Biochemist: A binder has to cover exposed nonpolar side chains on its target while accommodating the charges and backbone groups beside them, which are costly to strip of water. Here that problem is posed by a CENP-V/GFA domain-containing protein from Sphingomonadales.

The target sequence is: MQAARTGGCACGHVRFRVKGEPIFVNNCHCRRCQQQTGSTGVVNAFYESDRVEVLQGRLTEHMLVSGSGGPHLICRCRECGTALWSIYPRLGRLGLGLRVGTFDEPDTFTPDAVIYTESAMPWVTFPEGIPRFEQTYDFRTLLPAERVQRMLALMAQREAGAS

The starting minibinder, 75 residues long, is: GKTDKELKREFDRAFVEAAQEFFRTGDPAAKDAFEAKAARILASLSAINRKELEIHLRDYRGYIEDYERREREEQ

A model of the two together, with the target as the first chain:
């Protein structure tokens, strides 16, 4: 049985469920992630949006100012402000980057990569066996074929919706 | 002339600035100014890069529409 993973905000108002495994999981140390979390960075598990179900509660969205990227939408619990996921330009609303720390069992995730190590805090060390990149990676070369196909399907879906 | 990479970054920056101004003031002039600039940038891009940014533009317009809808629902 592949039980659906669940999670929610710190106050319990928002609860969510995801189906299956993420497309990829990144531990990002870019300045934007550091600023957004007030920490060393963020760990996001990326899913197709149609695999993510809000079970209860209401969310707000905040658009972040970026000096180097496009718009980020951060989706938060309306009651307590816990950030639950981000929406990035590459996939738009078709892909959600869920904050791993908001899952009920966050330890069941392992990052596929550590990214933006060029801006990592100097006292941070990274686990052995997880690939690390000064900026980012090509998902076609890093991820297993089945996860690459999930990414390509989302990108194609996005293009089809534009026409 | 600017490169396609520079134009894409200018496009993204212009959107975030216009959206933030619109959210702060409620003035539709910010949206209109972004649309005009977006049209100029799209006209300057290669066909492949133009198609890519047109997908982003659709998303960006949707973000503004979603914001407007939520503001109406909270009134």
């Amino acid at each position: 049985m592949q039980a659906a993973r669940t999670g929610g905000c710190a106050c319990g108002h928002v609860r969510f469920r995801v189906k299956g495994e993420p497309i990829f999981v990144n531990n990002c140390h870019c300045r934007r992630c550091q600023q957004q979390t007030g920490s060393t960075g963020v760990v996001n598990a990326f899913y197709e949006s149609d695999r993510v179900e809000v079970l209860q509660g209401r969310l707000t969205e905040h658009m972040l100012v970026s000096g180097s990227g496009g718009p980020h939408l951060i989706c938060r619990c309306r009651e307590c402000g816990t950030a639950l996921w981000s929406i990035y330009p590459r996939l738009g609303r078709l892909g959600l980057g869920l904050r791993v720390g908001t899952f009920d069992e966050p330890d069941t995730f392992t990052p596929d990569a550590v990214i933006y190590t060029e801006s990592a805090m100097p006292w941070v060390t990274f686990p052995e066996g997880i690939p690390r990149f000064e900026q980012t990676y090509d998902f076609r070369t890093l991820l297993p074929a089945e996860r690459v196909q999930r990414m390509l399907a989302l990108m194609a879906q996005r293009e089809a919706g534009a026409s | 002339g600017k490169t396609d990479k520079e134009l894409k970054r200018e496009f993204d920056r212009a959107f975030v600035e216009a959206a933030q101004e619109f959210f702060r003031t409620g003035d539709p002039a910010a949206k209109d100014a972004f649309e005009a600039k977006a049209a100029r940038i799209l006209a300057s891009l290669s066909a492949i890069n133009r198609k890519e940014l047109e997908i982003h533009l659709r998303d960006y317009r949707g973000y503004i529409e979603d914001y407007e809808r939520r503001e109406r629902e909270e009134q």

How do they meet?

Structural biologist: The structures and binding effects here are all computed, not measured. Binder helices 1 and 3 lie across target Met63, Val65, Pro71 and Leu73, and helix 3 forms salt bridges with target Glu61, Arg78, Arg93 and Arg158. Each design is made from the template, meaning the best design so far.

Biochemist: Does Y60F/E74D weaken or strengthen predicted binding?

Structural biologist: Neither; it's about steady, so the template stays. Both substitutions are in helix 3. Binder Tyr60 rests against target Pro71, whereas Phe60 has no consistent partner. The shorter Asp74 keeps the salt bridge to target Arg78 and adds one to target Arg58, with no apparent net benefit.

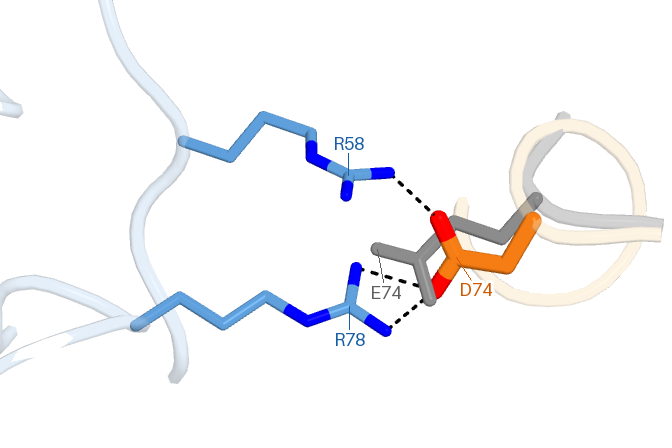
E74D near target Arg58 and Arg78, with the old binder overlaid on the new pose, the old side chain gray, the new one orange and target residues blue. In every panel, a dashed line is a polar contact in that particular model; the text counts only contacts that most of the models share.

Biochemist: Is Q20N/Y60F predicted to make this a weaker binder?

Structural biologist: No, a stronger one, and it becomes the template. In helix 1, Gln20 only grazes the target, while Asn20 sits against target Met63 and hydrogen-bonds to its backbone. Phe60 again loses target Pro71. Since Y60F also appears in the previous, neutral design, I suspect the shorter amide helps, though this pair doesn't isolate it.

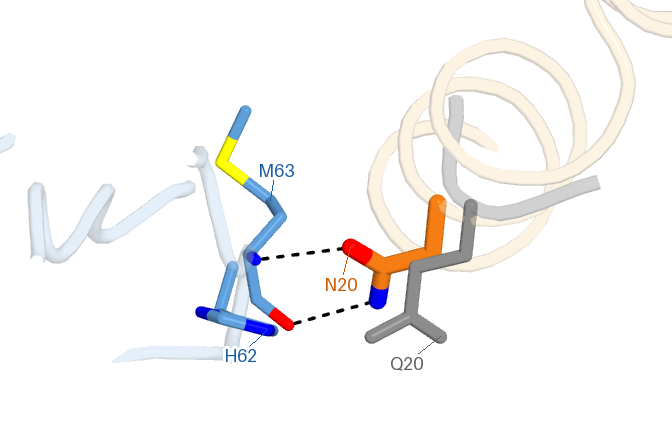
Q20N beside target His62 and Met63, with the old binder overlaid on the new pose.

Biochemist: Which better describes R58T/E74Q in the predictions, stronger than the template or weaker?

Structural biologist: Neither; it is expected to bind about equally, and isn't carried forward. In helix 3, Thr58 gives up the arginine's hydrogen bond to the backbone of target Arg158. Gln74 trades salt bridges with target Arg58 and Arg78 for a hydrogen bond to the former. Both binder charges seem dispensable.

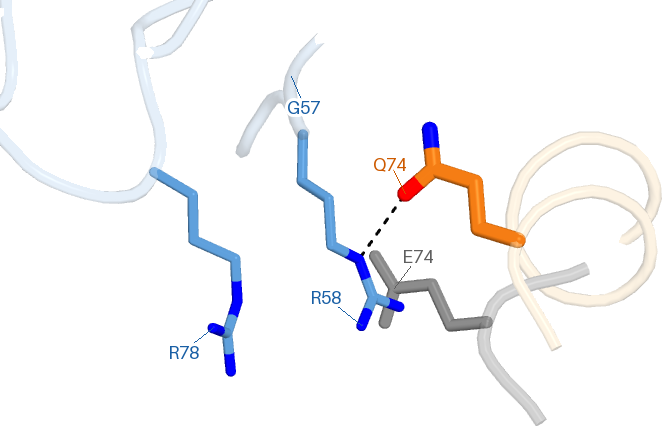
E74Q with target Gly57, Arg58 and Arg78.

Biochemist: In your view, is F15W/Y63E a gain or a loss for modelled binding?

Structural biologist: Seemingly a large loss. In the template, Phe15 of helix 1 touches target Met63 and Pro71, and Tyr63 of helix 3 touches target Met63, Leu73, Ile87 and Arg93. The variant can't be placed reliably. A carboxylate may suit that largely nonpolar patch poorly, but the bulkier tryptophan could also contribute.

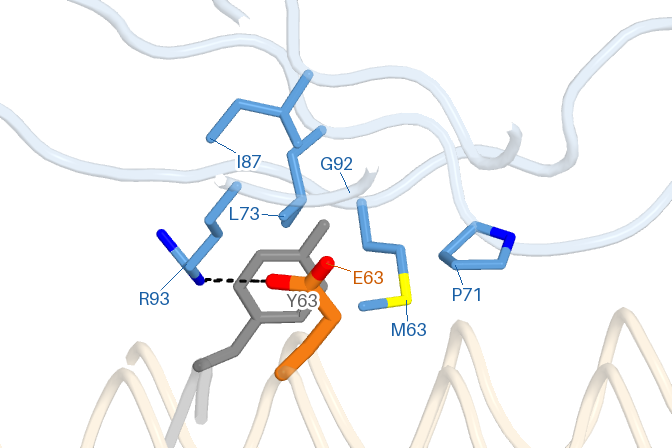
Y63E among target Met63, Pro71, Leu73, Ile87 and Arg93.

Biochemist: Would you keep G62D/E74D or drop it?

Structural biologist: Drop it; predicted binding suffers. Gly62 in helix 3 skims target Arg93, yet Asp62 finds no lasting partner. Asp74 retains the bridge to target Arg78 but loses target Arg58, and binder Phe23 leaves target Glu61 and Leu73. E74D appears in an earlier neutral design, so suspicion leans toward Asp62.

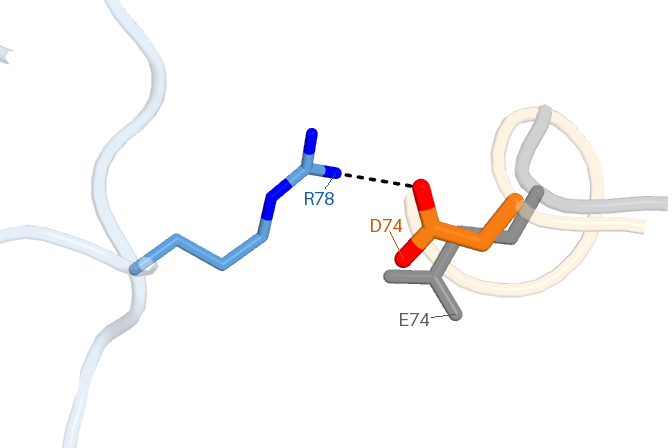
E74D near target Arg78, with the old binder overlaid on the new pose.

Biochemist: Does Y63D weaken or strengthen computed binding?

Structural biologist: It weakens it greatly, so the template stands. The tyrosine's contacts with target Met63, Leu73, Ile87 and Arg93 give way to no dependable arrangement. This substitution comes alone, and I infer that a short, charged side chain can't replace a ring covering nonpolar surface, even with an arginine nearby.

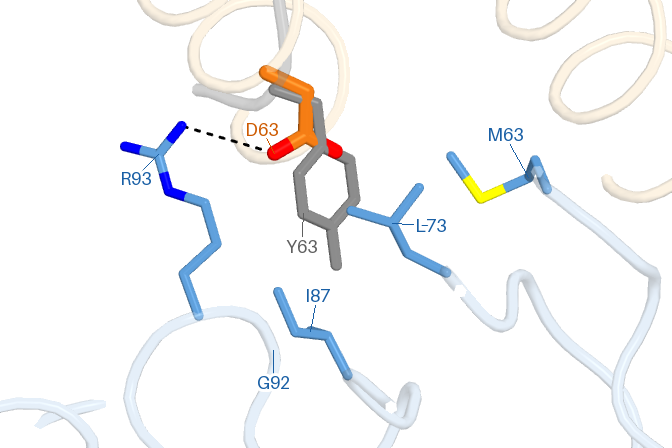
Y63D among target Met63, Leu73, Ile87 and Arg93.

Biochemist: Is V16I/D59E expected to make the binder weaker?

Structural biologist: Yes, far weaker. Val16 in helix 1 nestles against target Met63, Leu64 and Val65, while Asp59 in helix 3 pairs with target Arg158. Each substitution adds just one carbon, yet the binding geometry becomes uncertain. Either position may be sensitive to size, but the contacts don't say which.

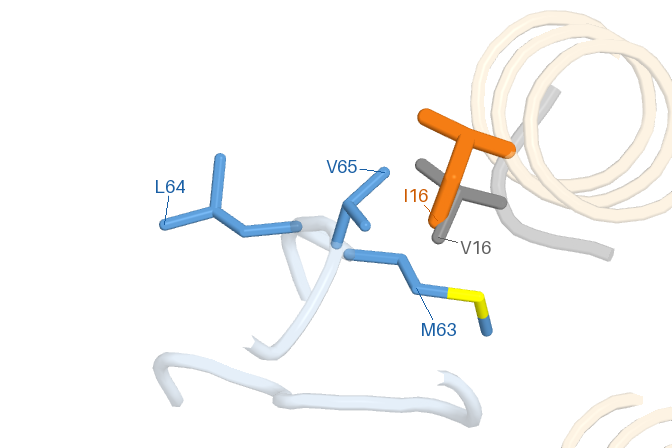
V16I beside target Met63, Leu64 and Val65.

Biochemist: Is R58A/D59N better described as a stronger or a weaker predicted binder than the template?

Structural biologist: A much weaker one, with no trustworthy placement. It removes both the arginine that hydrogen-bonds to the backbone of target Arg158 and the charge that pairs with that residue's side chain. Binder Arg58 seems expendable in R58T/E74Q, which tentatively implicates the loss of Asp59.

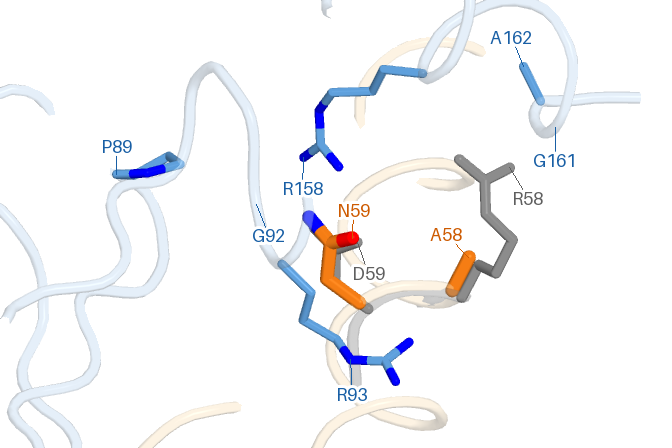
R58A/D59N overlaid on the earlier design's pose, with target Pro89, Arg93, Arg158, Gly161 and Ala162.

Biochemist: Do you read Y63F as a gain or a loss?

Structural biologist: Seemingly a gain in predicted binding, and it becomes the template. The binder shifts, and Phe63 keeps target Met63, Leu73 and Ile87, leaves Arg93, and adds Pro71, His72, Tyr88 and Pro89. Binder His56 also reaches target Gly69 and Gly70. Without a hydroxyl needing water or a hydrogen-bond partner, the ring can probably settle further into the nonpolar patch.

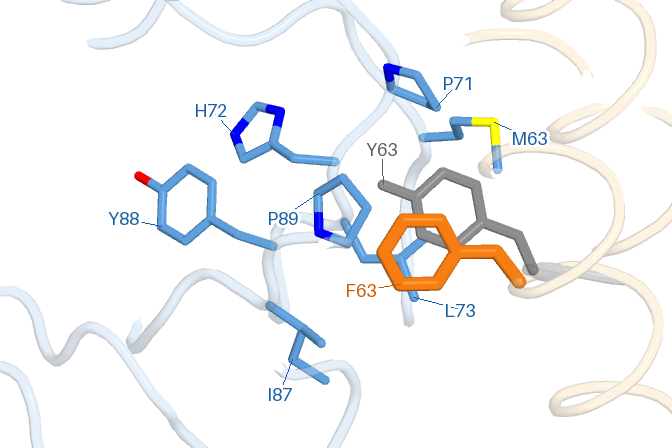
Y63F among target Met63, Pro71, His72, Leu73, Ile87, Tyr88 and Pro89, with the old binder overlaid on the new pose.

Biochemist: Would you keep or drop D59S/D66W?

Structural biologist: Drop it; computed binding suffers badly. In the template's helix 3, Asp59 now lies against target Pro71 and Pro89, and Asp66 forms a salt bridge with target Arg93. Serine offers less surface and tryptophan can't form that bridge. Either might matter, as the variant has no reliable pose to inspect.

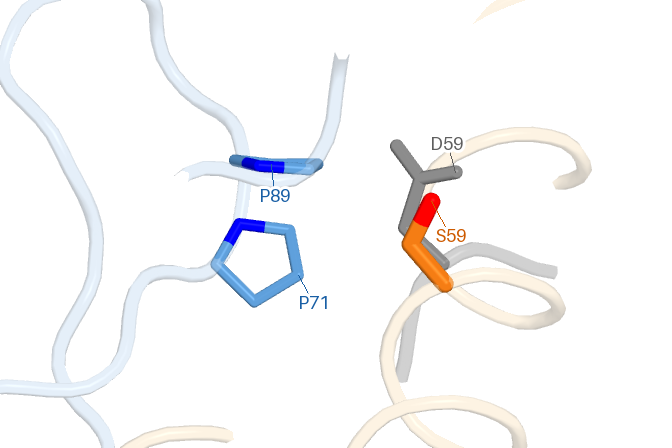
D59S beside target Pro71 and Pro89.

Biochemist: Does F15V/A19L weaken or strengthen modelled binding?

Structural biologist: It weakens it sharply, leaving the placement uncertain. In helix 1, Phe15 spans target Met63, Val65, Gly70 and Pro71, and Ala19 touches target Met63. Valine has less reach and favors helices less, while leucine's branched shape may fit awkwardly. These effects can't be separated here.

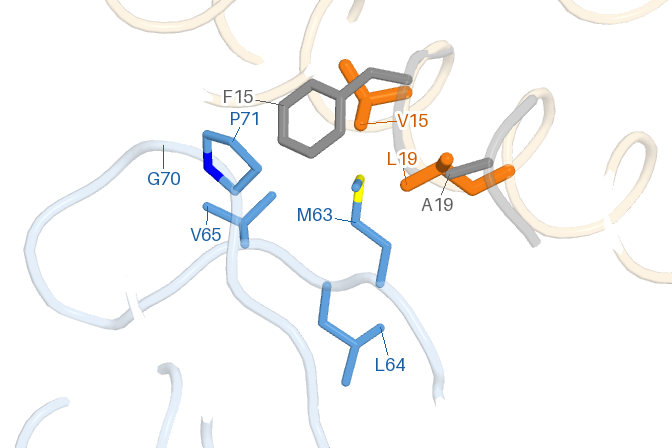
F15V/A19L overlaid on the earlier design's pose, with target Met63, Leu64, Val65, Gly70 and Pro71.

Biochemist: Does F15M/E74K make this a weaker binder in the predictions?

Structural biologist: No, a stronger one, and both substitutions enter the template. Met15 retains only target Pro71 from the phenylalanine's partners, and binder position 74 has no persistent contact before or after. Binder His56 gains a hydrogen bond to the backbone of target Gly70. Flexible methionine might let its neighbors settle, but the contacts don't fully explain the improvement.

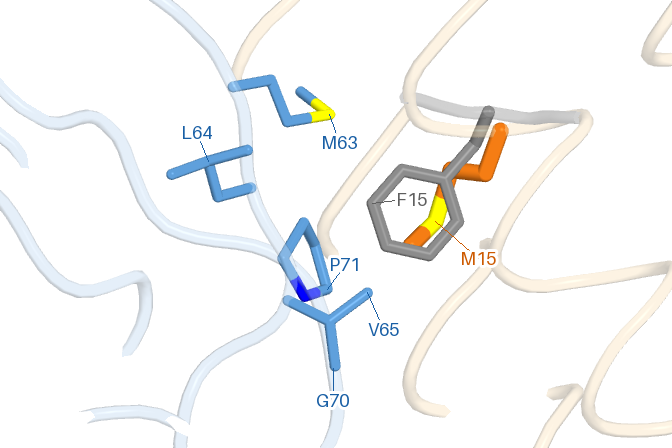
F15M near target Met63, Val65, Gly70 and Pro71.

Biochemist: Which describes F63W/D66V, a stronger binder than the template or a weaker one?

Structural biologist: A far weaker one, by prediction. Binder Phe63 fills the patch around target Pro71, Leu73 and Ile87, and binder Asp66 pairs with target Arg93, but the variant finds no convincing fit. Tryptophan may be too large for that patch, and valine can't form the salt bridge. Either or both could be responsible.

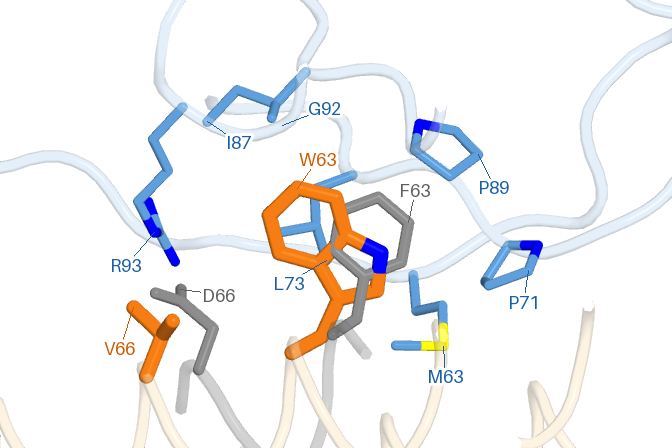
F63W/D66V with target Met63, Pro71, Leu73, Ile87, Pro89 and Arg93.

Biochemist: Would you call N20Q a gain or a loss?

Structural biologist: Seemingly a loss for predicted binding, so Asn20 stays. Asparagine touches target His62 and Met63 and hydrogen-bonds to the latter's backbone, whereas glutamine merely brushes Met63. Binder Val16 loses target Met63 too. This reversal isolates position 20, and suggests that in this pose the extra methylene puts the amide out of register with the target strand.

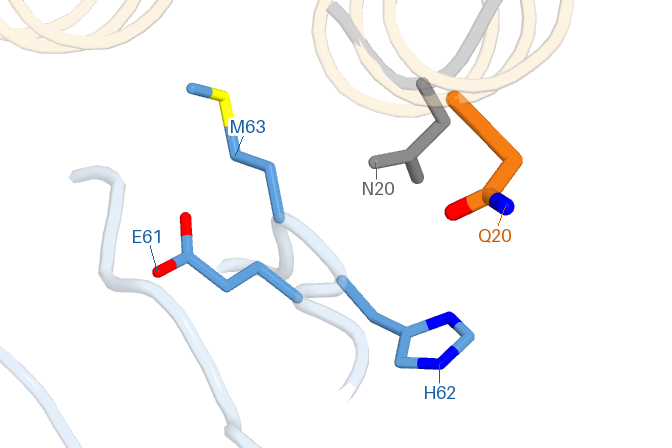
N20Q beside target Glu61, His62 and Met63.

Biochemist: Is N20R/R70Y one to keep or to drop?

Structural biologist: Drop it; modelled binding suffers severely. It replaces both the amide bonded to the backbone of target Met63 and the helix 3 arginine that pairs with target Glu61, and no dependable pose emerges. Tyrosine does remove a like charge from beside target Arg93, but any relief is apparently outweighed. Neither substitution can be blamed alone.

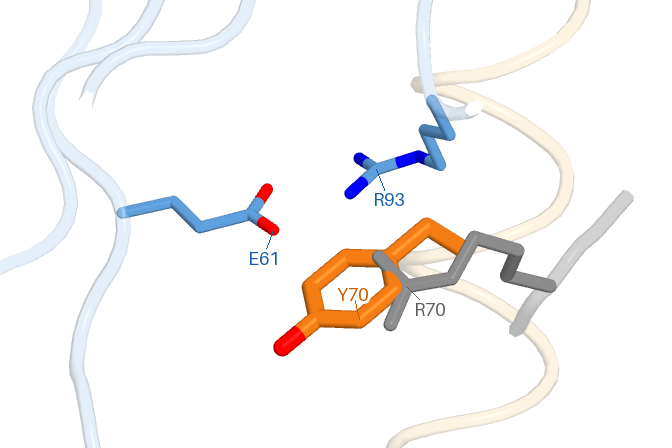
R70Y near target Glu61 and Arg93.

Biochemist: Does D12Q/H56W weaken or strengthen predicted binding?

Structural biologist: It strengthens it, and this design becomes the template. In helix 1, Gln12 gives up the aspartate's salt bridge with target Arg32, stays against target Val65 and hydrogen-bonds to the backbone of target Gly69. In helix 3, Trp56 keeps target Gly69 and Gly70, but loses the histidine's contact with target Pro71 and its hydrogen bond to Gly70. Glycines leave the backbone accessible, which plausibly suits both an amide and a broad, flat ring, though the credit can't be divided.

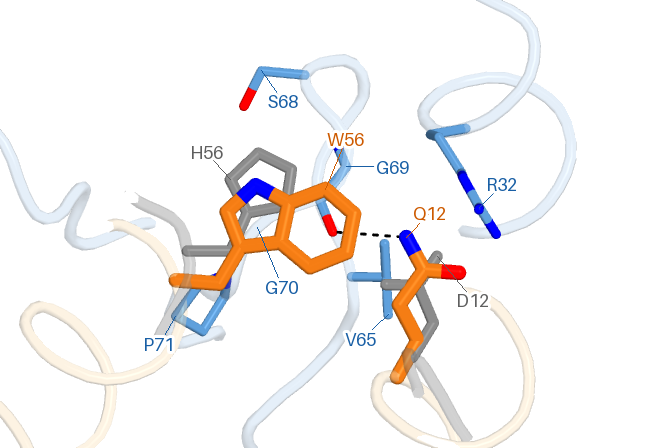
D12Q/H56W with target Arg32, Val65, Gly69, Gly70 and Pro71.

Biochemist: Is V16K expected to make this a weaker binder?

Structural biologist: Yes, weaker, so Val16 stays. Valine rests on target Met63 and Leu64, while lysine only skims target Met63 and Val65. A long, charged side chain probably prefers water to this nonpolar stretch of strand.

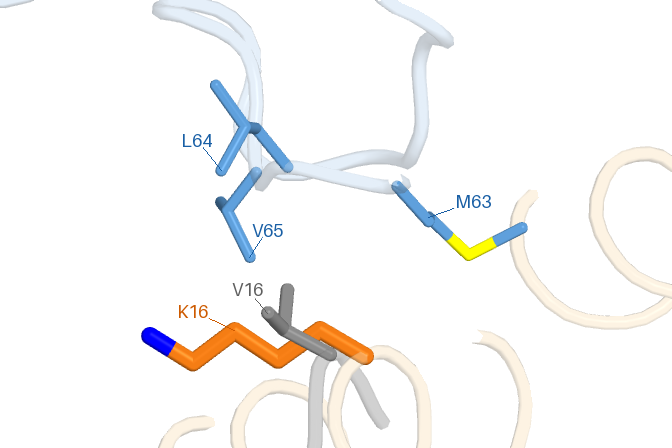
V16K beside target Met63, Leu64 and Val65.

Biochemist: Does A19Y come out as a stronger or a weaker binder than the template?

Structural biologist: Neither; it is predicted to bind about equally, and Ala19 stays. Alanine touches only target Met63. Tyrosine keeps that contact, reaches target Leu73 and hydrogen-bonds to target Glu61. However, binder Phe23 loses target Leu73, and binder Asp66 sits less snugly against target Arg93, so the gains and losses may cancel.

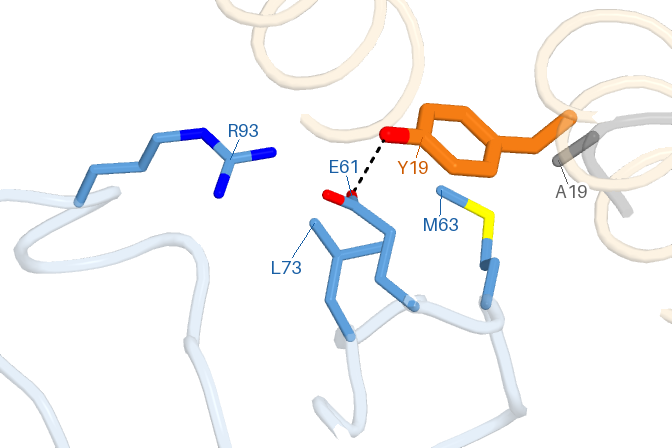
A19Y with target Glu61, Met63, Leu73 and Arg93.

Biochemist: Which design is best overall?

Structural biologist: The template carrying D12Q/F15M/Q20N/H56W/Y60F/Y63F/E74K. It is predicted to bind far better than the starting design, with a confidently modelled interface.

Its sequence is: GKTDKELKREFQRAMVEAANEFFRTGDPAAKDAFEAKAARILASLSAINRKELEIWLRDFRGFIEDYERREREKQ

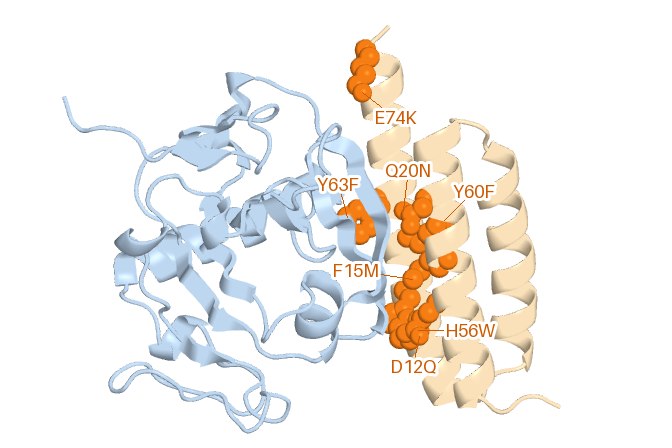
The whole final complex, with the target pale blue, the binder pale orange and side chains that differ from the start as orange spheres.

Biochemist: So what does this target want from a binder?

Structural biologist: The predictions favor a closely fitted nonpolar center. Binder position 63 does best with phenylalanine, covering the patch around target Met63, Pro71, Leu73 and Ile87. Around it, the binder's flexible Met15, compact Val16 and Ala19, and aromatic Phe23 and Phe60 cover more of the target's strands, with tyrosine tolerated at 19.

At the rim, they favor the short amide of binder Asn20 on the backbone of target Met63, and the combination of binder Gln12 and Trp56 around target Gly69 and Gly70. They also favor keeping binder Asp59 against target Pro71 and Pro89, binder Asp66 paired with target Arg93, and binder Arg70 paired with target Glu61, although that evidence comes only from double substitutions. Binder position 74 seems permissive.

The clearest things to avoid in the binder are aspartate at 63, lysine at 16 and a longer amide at 20. Tryptophan at 15 or 63, glutamate at 63, aspartate at 62 and the pairs F15V/A19L and V16I/D59E are also suspect. Extra contacts alone don't ensure better predicted binding, particularly when they displace those of a neighbor.